The target is the enamine deaminase RidA from Bacilli, a YjgF/YER057c/UK114 family protein that clears reactive enamine intermediates. Its binding site is mainly a helix face with flanking loops, where acidic and hydrophobic side chains mingle.

Target sequence: MAIYQNSIIVNRPLLLISGQTPQIEESIPDLIEDQLDIVIAKIDAILTENNAEISNIAKMNIYITDREYLYAVRSKLSNYLKDTKPAMTLVVVSSLIDPLFKVEMDAAVSL

The starting design, a 73-residue minibinder: SLRERILDIGRRAYAVAVAEGSLRLRKPPEDFSEKDQILARLVMNDFKALGGGEDPEATLEAAADRAARIPSQ

Predicted starting complex, target first:
């Protein structure tokens, strides 16, 4: 089942969220699932700081370093987004800025 | 200890979640740092996954144990 839609018109102010890394202070967990949980928790914290809801997310960009992570990404995002279907770009990249990062995400949110 | 700190964060987040009627933690305690909010959300996500309603304290302890292993790596 698709977790995105092809396009969204936004005519309200945008909250632009910088890339959120899977690191807490000095720690980068090894498992993709733990990294996803951190990235999603960071995005969720930014939403609540700005009085935004998950349903306000208009675009997400997801960067992973191995296509074997696709299922975990889709599963975690489906559980987080529920009925929300943002525009979405999901790509496999050769590396993120730290070679231990398996995933990073950014987002645009319609306030 | 790290575990005890995370357990305290989890207990306080849980109290807020009960008051809000939601495990999403929409209004975290005002004294939580950015790190505390991230840890609280990790604990609350695990609390939900572990089926937390029957024994909330034991479930918070299990969630805090897992969350403590992440930062200690």
């Amino acid at each position: 089942m698709a977790i995105y839609q092809n396009s969204i018109i936004v005519n309200r102010p945008l909250l632009l969220i910088s890339g959120q890394t899977p690191q807490i202070e000095e720690s980068i967990p090894d498992l993709i699932e733990d990294q996803l949980d951190i990235v999603i928790a960071k995005i969720d914290a930014i939403l609540t700081e700005n009085n935004a809801e998950i349903s306000n997310i208009a675009k997400m960009n997801i960067y992973i370093t191995d296509r074997e992570y696709l299922y975990a990404v889709r599963s975690k995002l489906s559980n987080y987004l529920k009925d929300t279907k943002p525009a979405m770009t999901l790509v496999v990249v050769s590396s993120l800025i730290d070679p231990l990062f398996k995933v990073e995400m950014d987002a645009a949110v319609s306030l | 200890s790290l575990r005890e700190r995370i357990l305290d964060i989890g207990r306080r987040a849980y109290a807020v979640a009960v008051a809000e009627g939601s495990l999403r933690l929409r209004k975290p305690p005002e004294d939580f740092s950015e790190k505390d909010q991230i840890l609280a959300r990790l604990v609350m996500n695990d609390f939900k996954a572990l089926g937390g309603g029957e024994d909330p304290e034991a479930t918070l302890e299990a969630a805090a144990d897992r969350a403590a292993r992440i930062p200690s790596q």

All structures and changes in binding here come from prediction, not measurement. Each trial mutates the template, meaning the best binder so far.

## Trial 1: Lys35

What does p.Lys35Arg do in helix 2?

It is predicted to leave binding about the same, so the template stays. Like lysine, arginine lies against target Ile24 and Glu25 and forms a salt bridge with the latter, suggesting that either long, positive side chain serves.

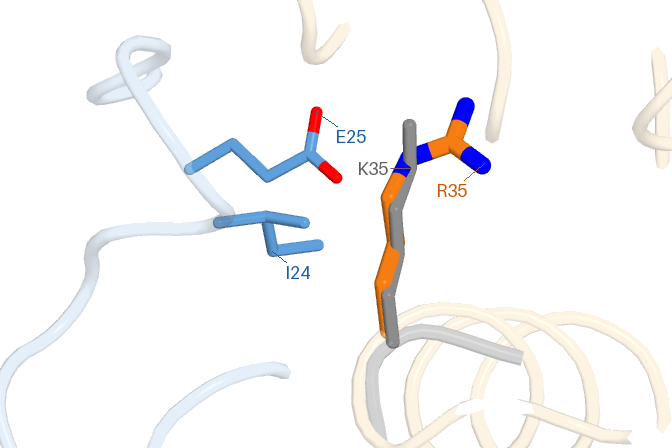
The p.Lys35Arg mutation, old side chain gray and new orange, beside target Ile24 and Glu25 in blue. Dashes in these pictures mark polar contacts in a single prediction; the text follows the consensus of the predictions, so the two can differ.

## Trial 2: Ile38 and Arg66

How does p.Ile38Tyr + p.Arg66Asn fare?

The pair is predicted to weaken binding greatly, and no reliable complex emerges. Binder Ile38, in helix 2, nestles against target Ile24, Ala41 and Lys42, while Arg66, in helix 3, pairs with target Asp34 and Asp37. Crowding by tyrosine, the lost charge, or both could be responsible.

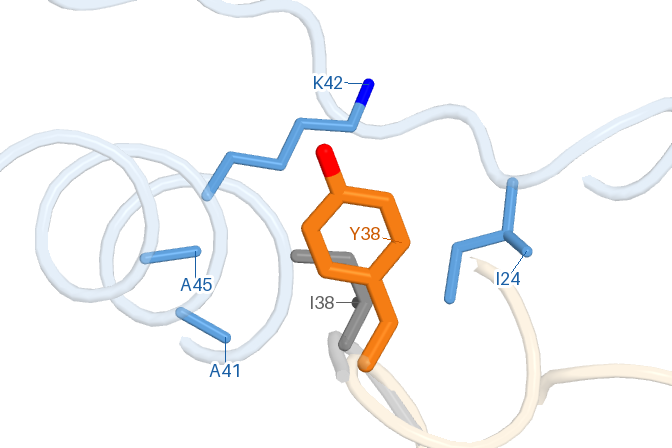
The p.Ile38Tyr mutation with target Ile24, Ala41, Lys42 and Ala45.

## Trial 3: Arg41 and Leu42

What follows from p.Arg41His + p.Leu42Phe in helix 2?

The combination is predicted to strengthen binding and becomes the template. Histidine trades arginine's salt bridge to target Asp44 for a hydrogen bond, keeps touching target Ala41 and Ala45, and rests against Thr48 instead of hydrogen-bonding to it. Phenylalanine covers target Asp37 and Ile38, as leucine does.

Target Thr48 also gains a backbone hydrogen bond from binder Leu25 and contact with binder Pro28. The rings may sit well over this alanine-bearing face, but neither can be credited alone.

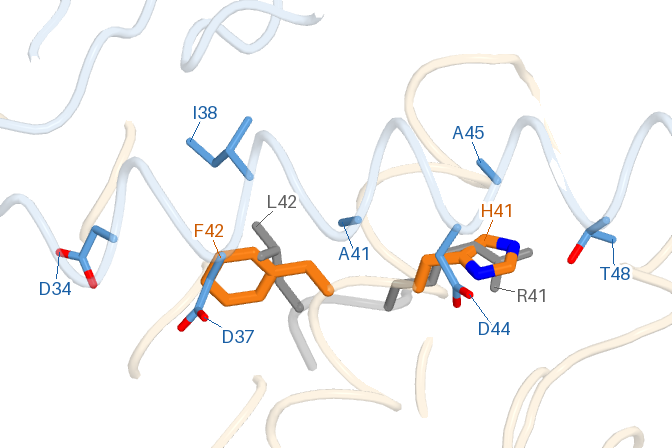
The p.Arg41His + p.Leu42Phe mutations with target Asp37, Ile38, Ala41, Asp44, Ala45 and Thr48.

## Trial 4: Leu25 and Lys35

How does p.Leu25Lys + p.Lys35Met compare with the template?

It is far inferior by the score and cannot be placed with confidence. Neutral methionine cannot keep the salt bridge to target Glu25, and lysine in the binder's loop may disturb the backbone bond to target Thr48. Their separate effects are unknown.

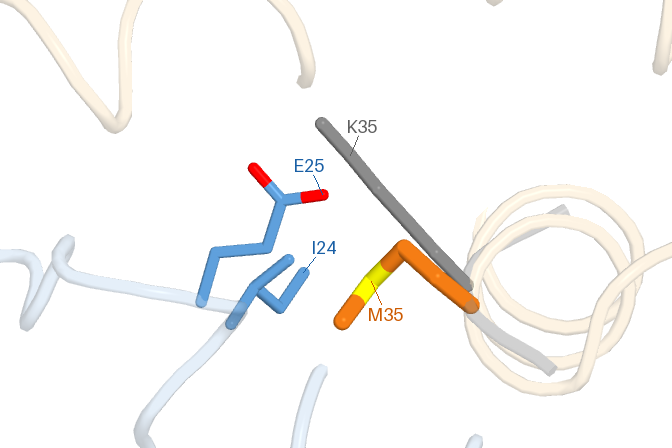
The p.Lys35Met mutation with target Ile24 and Glu25.

## Trial 5: Arg24 and Arg66

What happens with p.Arg24Ala + p.Arg66Gln?

This is predicted to diminish binding sharply, leaving the binder's position uncertain. In the template, loop residue Arg24 pairs with target Asp44, and Arg66 with target Asp34 and Asp37. Neutralizing both probably removes attraction at two parts of the acidic helix.

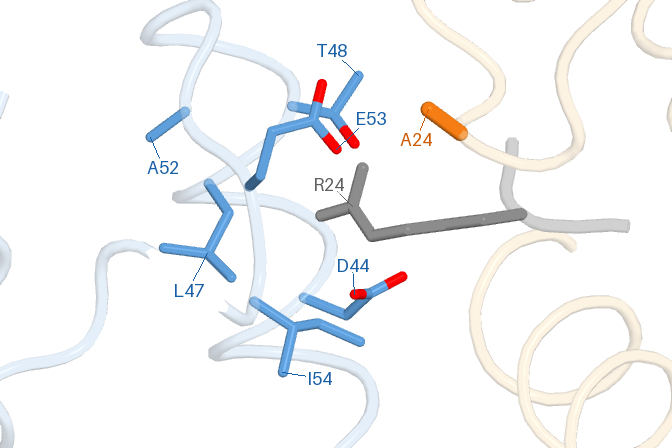
The p.Arg24Ala mutation with target Asp44, Glu53 and Ile54.

## Trial 6: Arg24

What is the effect of p.Arg24Ser?

It is predicted to weaken binding. Arginine reaches from the loop to pair with target Asp44 and lean on Ile54, whereas serine makes no lasting contact. Length, charge or both appear to matter.

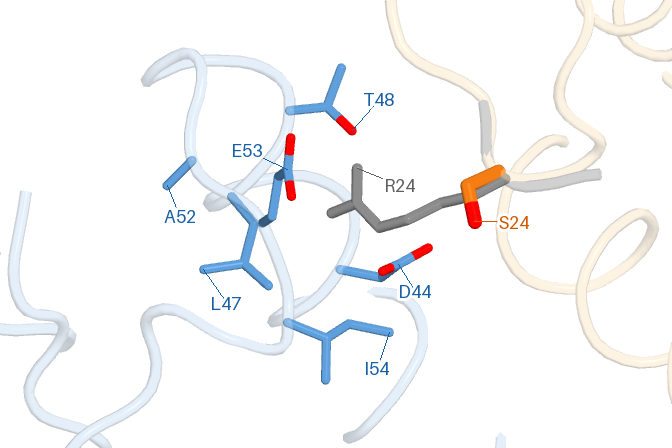
The p.Arg24Ser mutation with target Asp44, Glu53 and Ile54.

## Trial 7: Lys35

Where does p.Lys35Tyr leave the design?

The variant is inferior by the score. Tyrosine still touches target Ile24 and Glu25 but forms no salt bridge. Binder Leu39 gains contact with target Ile24, while binder Pro28 leaves target Thr48. The added packing apparently does not repay the losses.

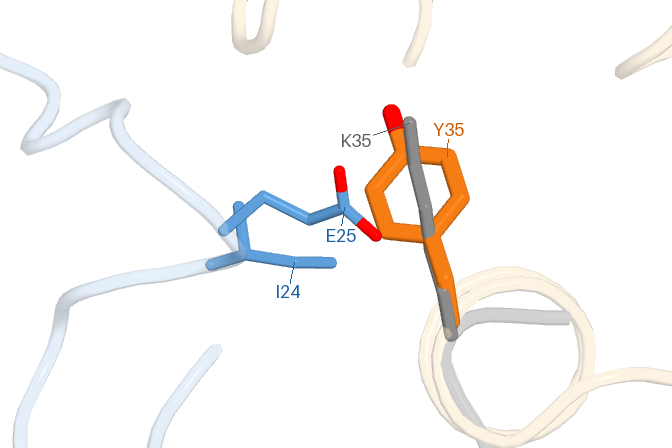
The p.Lys35Tyr mutation with target Ile24 and Glu25.

## Trial 8: Leu25

What does p.Leu25Ser do in the loop?

It is predicted to diminish binding. The backbone hydrogen bond to target Thr48 disappears, and binder Arg26 replaces Arg24 as the partner of target Asp44. Serine has the same backbone atoms, so leucine's side chain may help by positioning the loop.

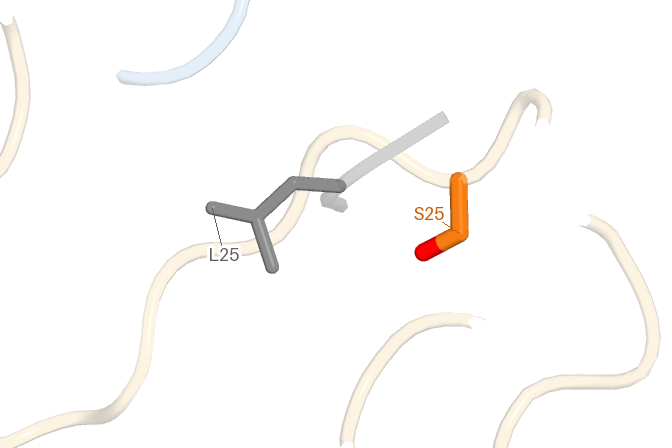
The p.Leu25Ser mutation, with the old binder overlaid on the new pose.

## Trial 9: Arg24 and Phe42

How does p.Arg24Lys + p.Phe42Tyr turn out?

Together they are predicted to weaken binding. Lysine preserves the salt bridge to target Asp44 but loses Ile54. Tyrosine retains target Asp37 and Ile38 and adds Ala41, while binder Pro28 parts from target Thr48. Poorer loop packing or an awkwardly placed hydroxyl could explain the decline.

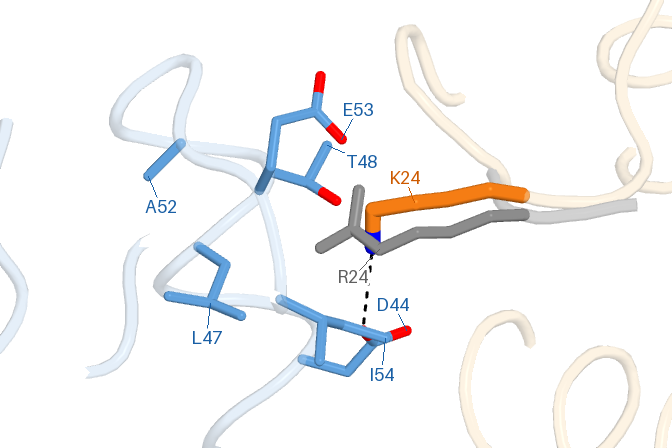
The p.Arg24Lys mutation with target Asp44, Thr48 and Ile54.

## Trial 10: Arg66 and Ile70

What comes of p.Arg66Leu + p.Ile70Thr in helix 3?

The result is far inferior by the score, with no dependable binding arrangement. Leucine cannot replace arginine's salt bridges to target Asp34 and Asp37. Threonine offers less hydrophobic surface where isoleucine meets target Pro29 and Ile38. Either change may contribute.

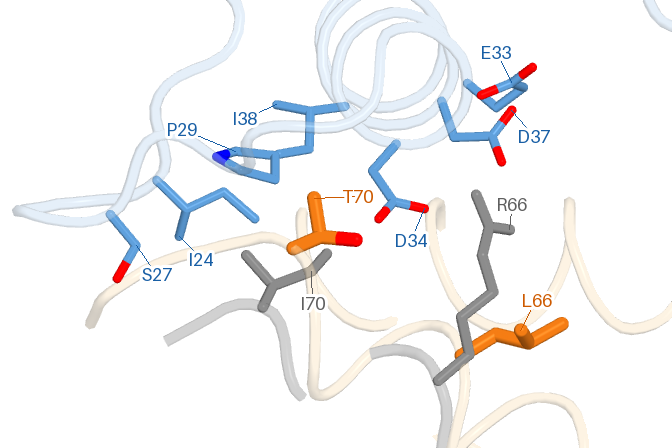
The p.Arg66Leu + p.Ile70Thr variant overlaid on the earlier pose, with target Pro29, Asp34, Asp37 and Ile38.

## Trial 11: Phe42 and Arg66

How does the template respond to p.Phe42Leu + p.Arg66Ala?

The pair is predicted to diminish binding. Leucine touches target Asp37 and Ala41 but misses Ile38, and alanine gives up the bridges to target Asp34 and Asp37. A new hydrogen bond from binder His41 to target Thr48 seems insufficient compensation, though the cost cannot be assigned to one mutation.

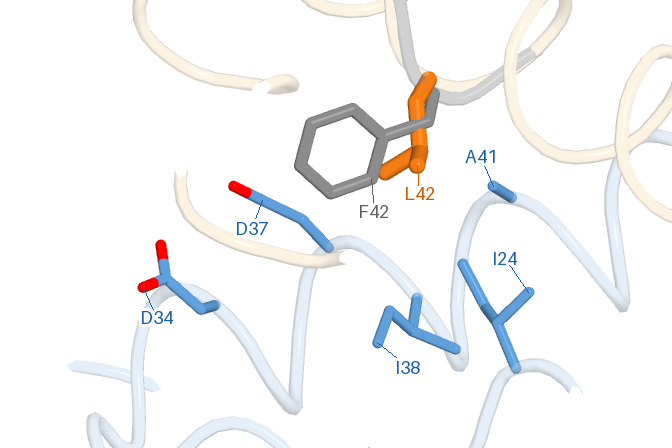
The p.Phe42Leu mutation with target Asp37, Ile38 and Ala41.

## Trial 12: Asn45

What does p.Asn45Asp do in helix 2?

It is predicted to weaken binding severely, and the modelled complex becomes unreliable. Asparagine only grazes target Ile40, Ala41, Asp44 and Tyr80. Aspartate is similar in size, so the likely problem is a negative charge near target Asp44, perhaps partly shielded from water.

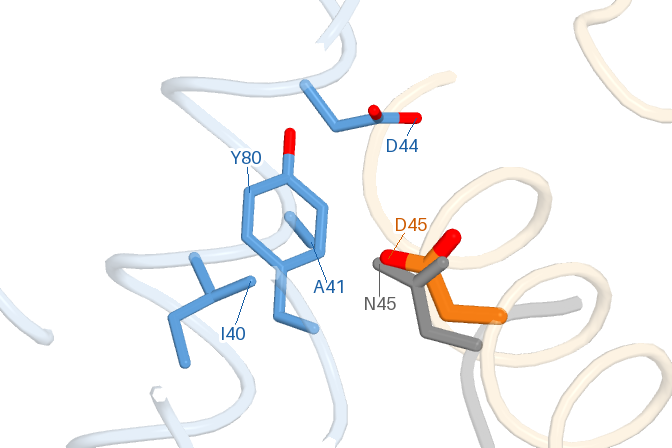
The p.Asn45Asp mutation with target Ile40, Ala41, Asp44 and Tyr80.

## Trial 13: Arg24 and His41

How does p.Arg24Pro + p.His41Phe fare?

It is far inferior by the score and yields no trustworthy placement. Both original side chains engage target Asp44, arginine through a salt bridge and histidine through a hydrogen bond. Neither replacement can do so, and proline may also distort the loop.

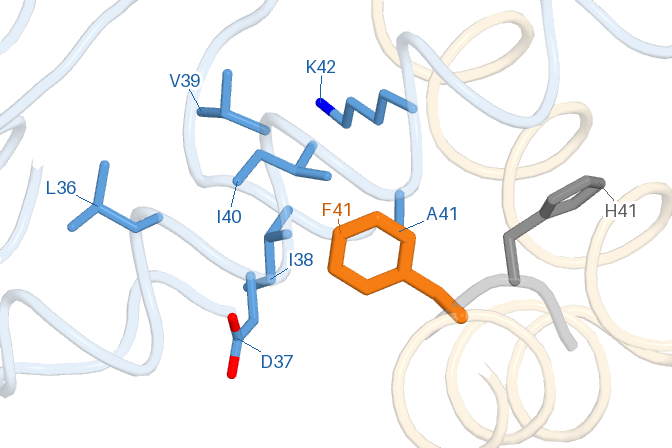
The p.His41Phe mutation overlaid on the earlier pose, with target Asp37, Ile38, Ala41 and Lys42.

## Trial 14: Pro71

What follows from p.Pro71Val in helix 3?

It is predicted to boost binding greatly and is carried forward in the template. Proline merely brushes target Ser27, whereas valine rests against target Glu25. Binder Ile70 gains a backbone hydrogen bond to target Ser27, and binder Leu39 and Phe42 reach target Ile24 and Ala41, respectively.

Removing proline's backbone constraint may let the helix end settle more closely. Binder Lys35 loses its contacts, so its salt bridge appears dispensable in this arrangement.

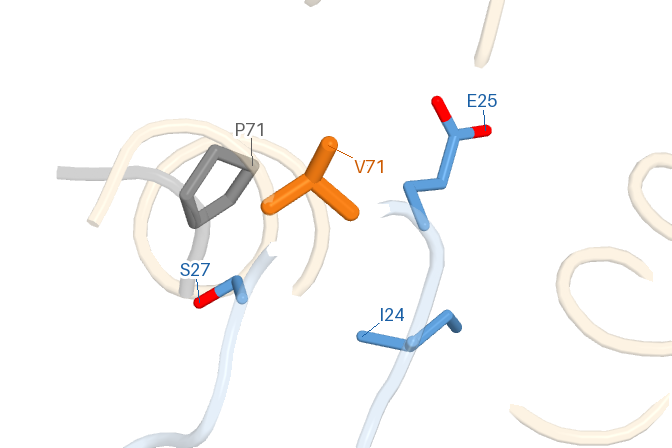
The p.Pro71Val mutation with target Ile24, Glu25 and Ser27.

## Trial 15: Ala49

What is the effect of p.Ala49Glu in helix 2?

Predicted binding is essentially unchanged, and the mutation is not kept. Alanine has no consistent partner, while glutamate forms a salt bridge with target Lys76 but also approaches target Asp37. Attraction and repulsion may cancel.

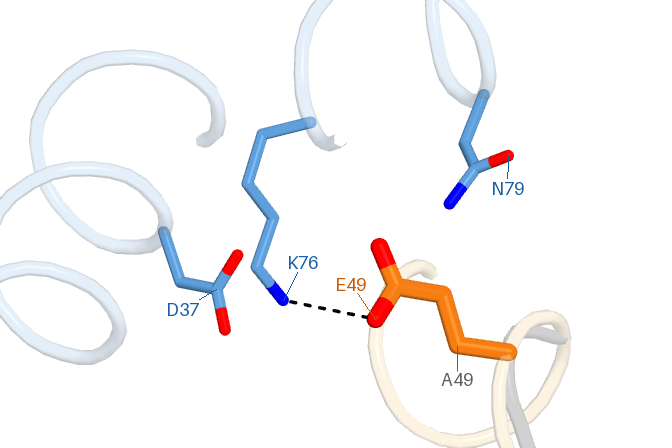
The p.Ala49Glu mutation with target Asp37, Lys76 and Asn79.

## Trial 16: Arg66

How does p.Arg66His compare with the template?

It is inferior by the score. Salt bridges to target Asp34 and Asp37 give way to a hydrogen bond with Asp34, and binder Val71 loses target Glu25. Shorter and mostly uncharged, histidine seems unable to span the acidic pair.

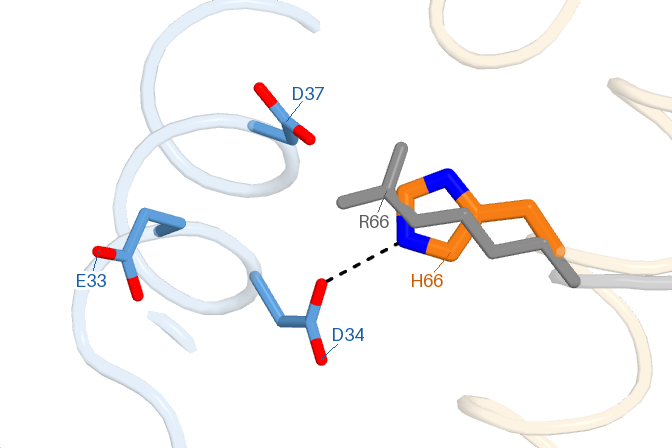
The p.Arg66His mutation with target Glu33, Asp34 and Asp37.

## Trial 17: Arg3 and Gly53

What happens with p.Arg3Ala + p.Gly53Pro?

The variant is about level by the score, so the template stands. These binder positions, in helix 1 and a loop respectively, lack persistent target contacts before and after, which probably explains the tolerance.

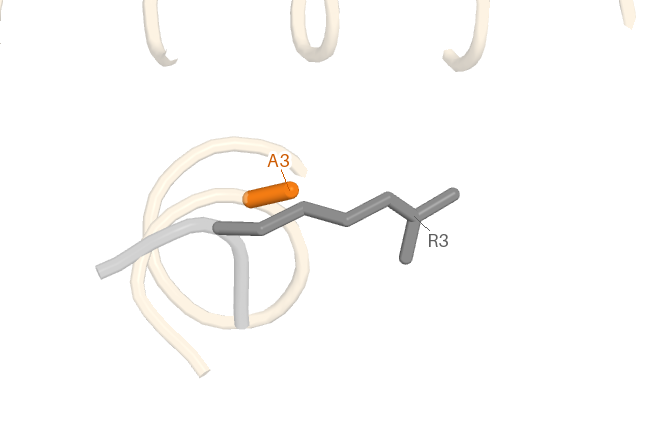
The p.Arg3Ala mutation, with no target residue near enough to draw.

## Trial 18: Arg66 and Ile70

Where does p.Arg66Lys + p.Ile70Val leave the design?

The pair is predicted to weaken binding. Lysine bridges to target Asp37 but not Asp34. Valine keeps isoleucine's contacts with target Ser27, Pro29 and Asp34 and adds Ile38, while binder Val71 leaves target Glu25. Losing arginine's broad charged group is a plausible cause, though this trial does not isolate it.

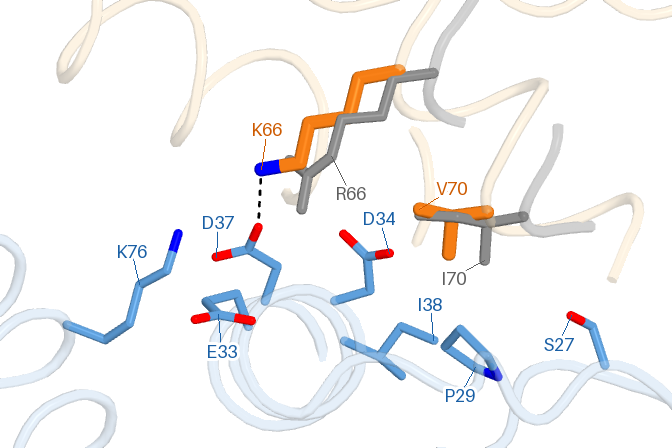
The p.Arg66Lys + p.Ile70Val mutations with target Ser27, Pro29, Asp34, Asp37 and Ile38.

## Trial 19: Pro28

What does p.Pro28Met do in the loop?

It is predicted to leave binding much as it is, and is not adopted. Methionine lacks proline's contact with target Thr48. Binder Arg24 now hydrogen-bonds to that threonine, releasing target Glu53 and Ile54. The contacts do not explain why these losses are tolerated.

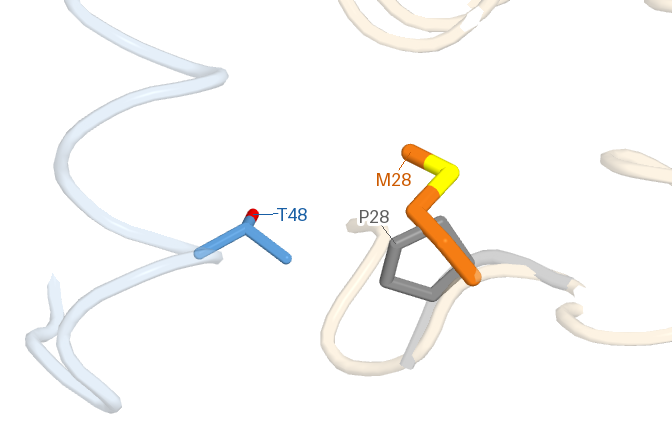
The p.Pro28Met mutation with target Thr48.

## The resulting design

The best design overall carries p.Arg41His + p.Leu42Phe + p.Pro71Val. It is far superior to the start by the score, and its interface is predicted with confidence.

Final sequence: SLRERILDIGRRAYAVAVAEGSLRLRKPPEDFSEKDQILAHFVMNDFKALGGGEDPEATLEAAADRAARIVSQ

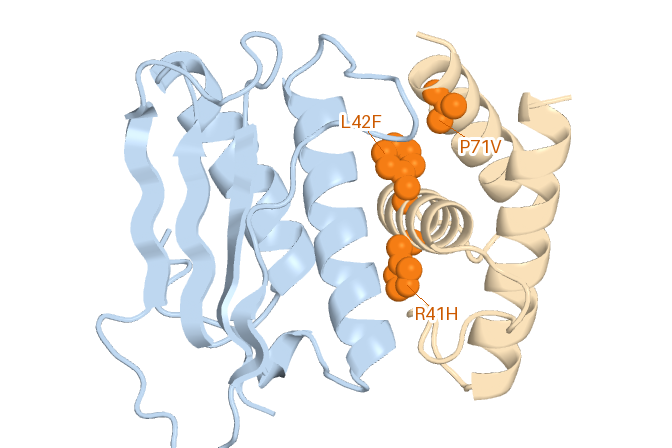
The whole final complex, target pale blue and binder pale orange, with side chains that differ from the start as orange spheres.

## What this target wants

The predictions favor long, positive side chains facing the target's acids: binder Arg66 for target Asp34 and Asp37, and binder Arg24 for target Asp44 and Glu53. Between them, they favor binder His41 and Phe42 together, a hydrogen-bonding ring beside a hydrophobic one on the target helix. At the edges, they favor binder Leu25 near target Thr48, and hydrophobic Ile70 and Val71 along the target loop from Glu25 to Pro29.

The same predictions argue against replacing either arginine, placing aspartate at binder position 45, using serine at 25 or retaining proline at 71. A new salt bridge may bring no benefit when it also puts a negative charge beside the target's acids.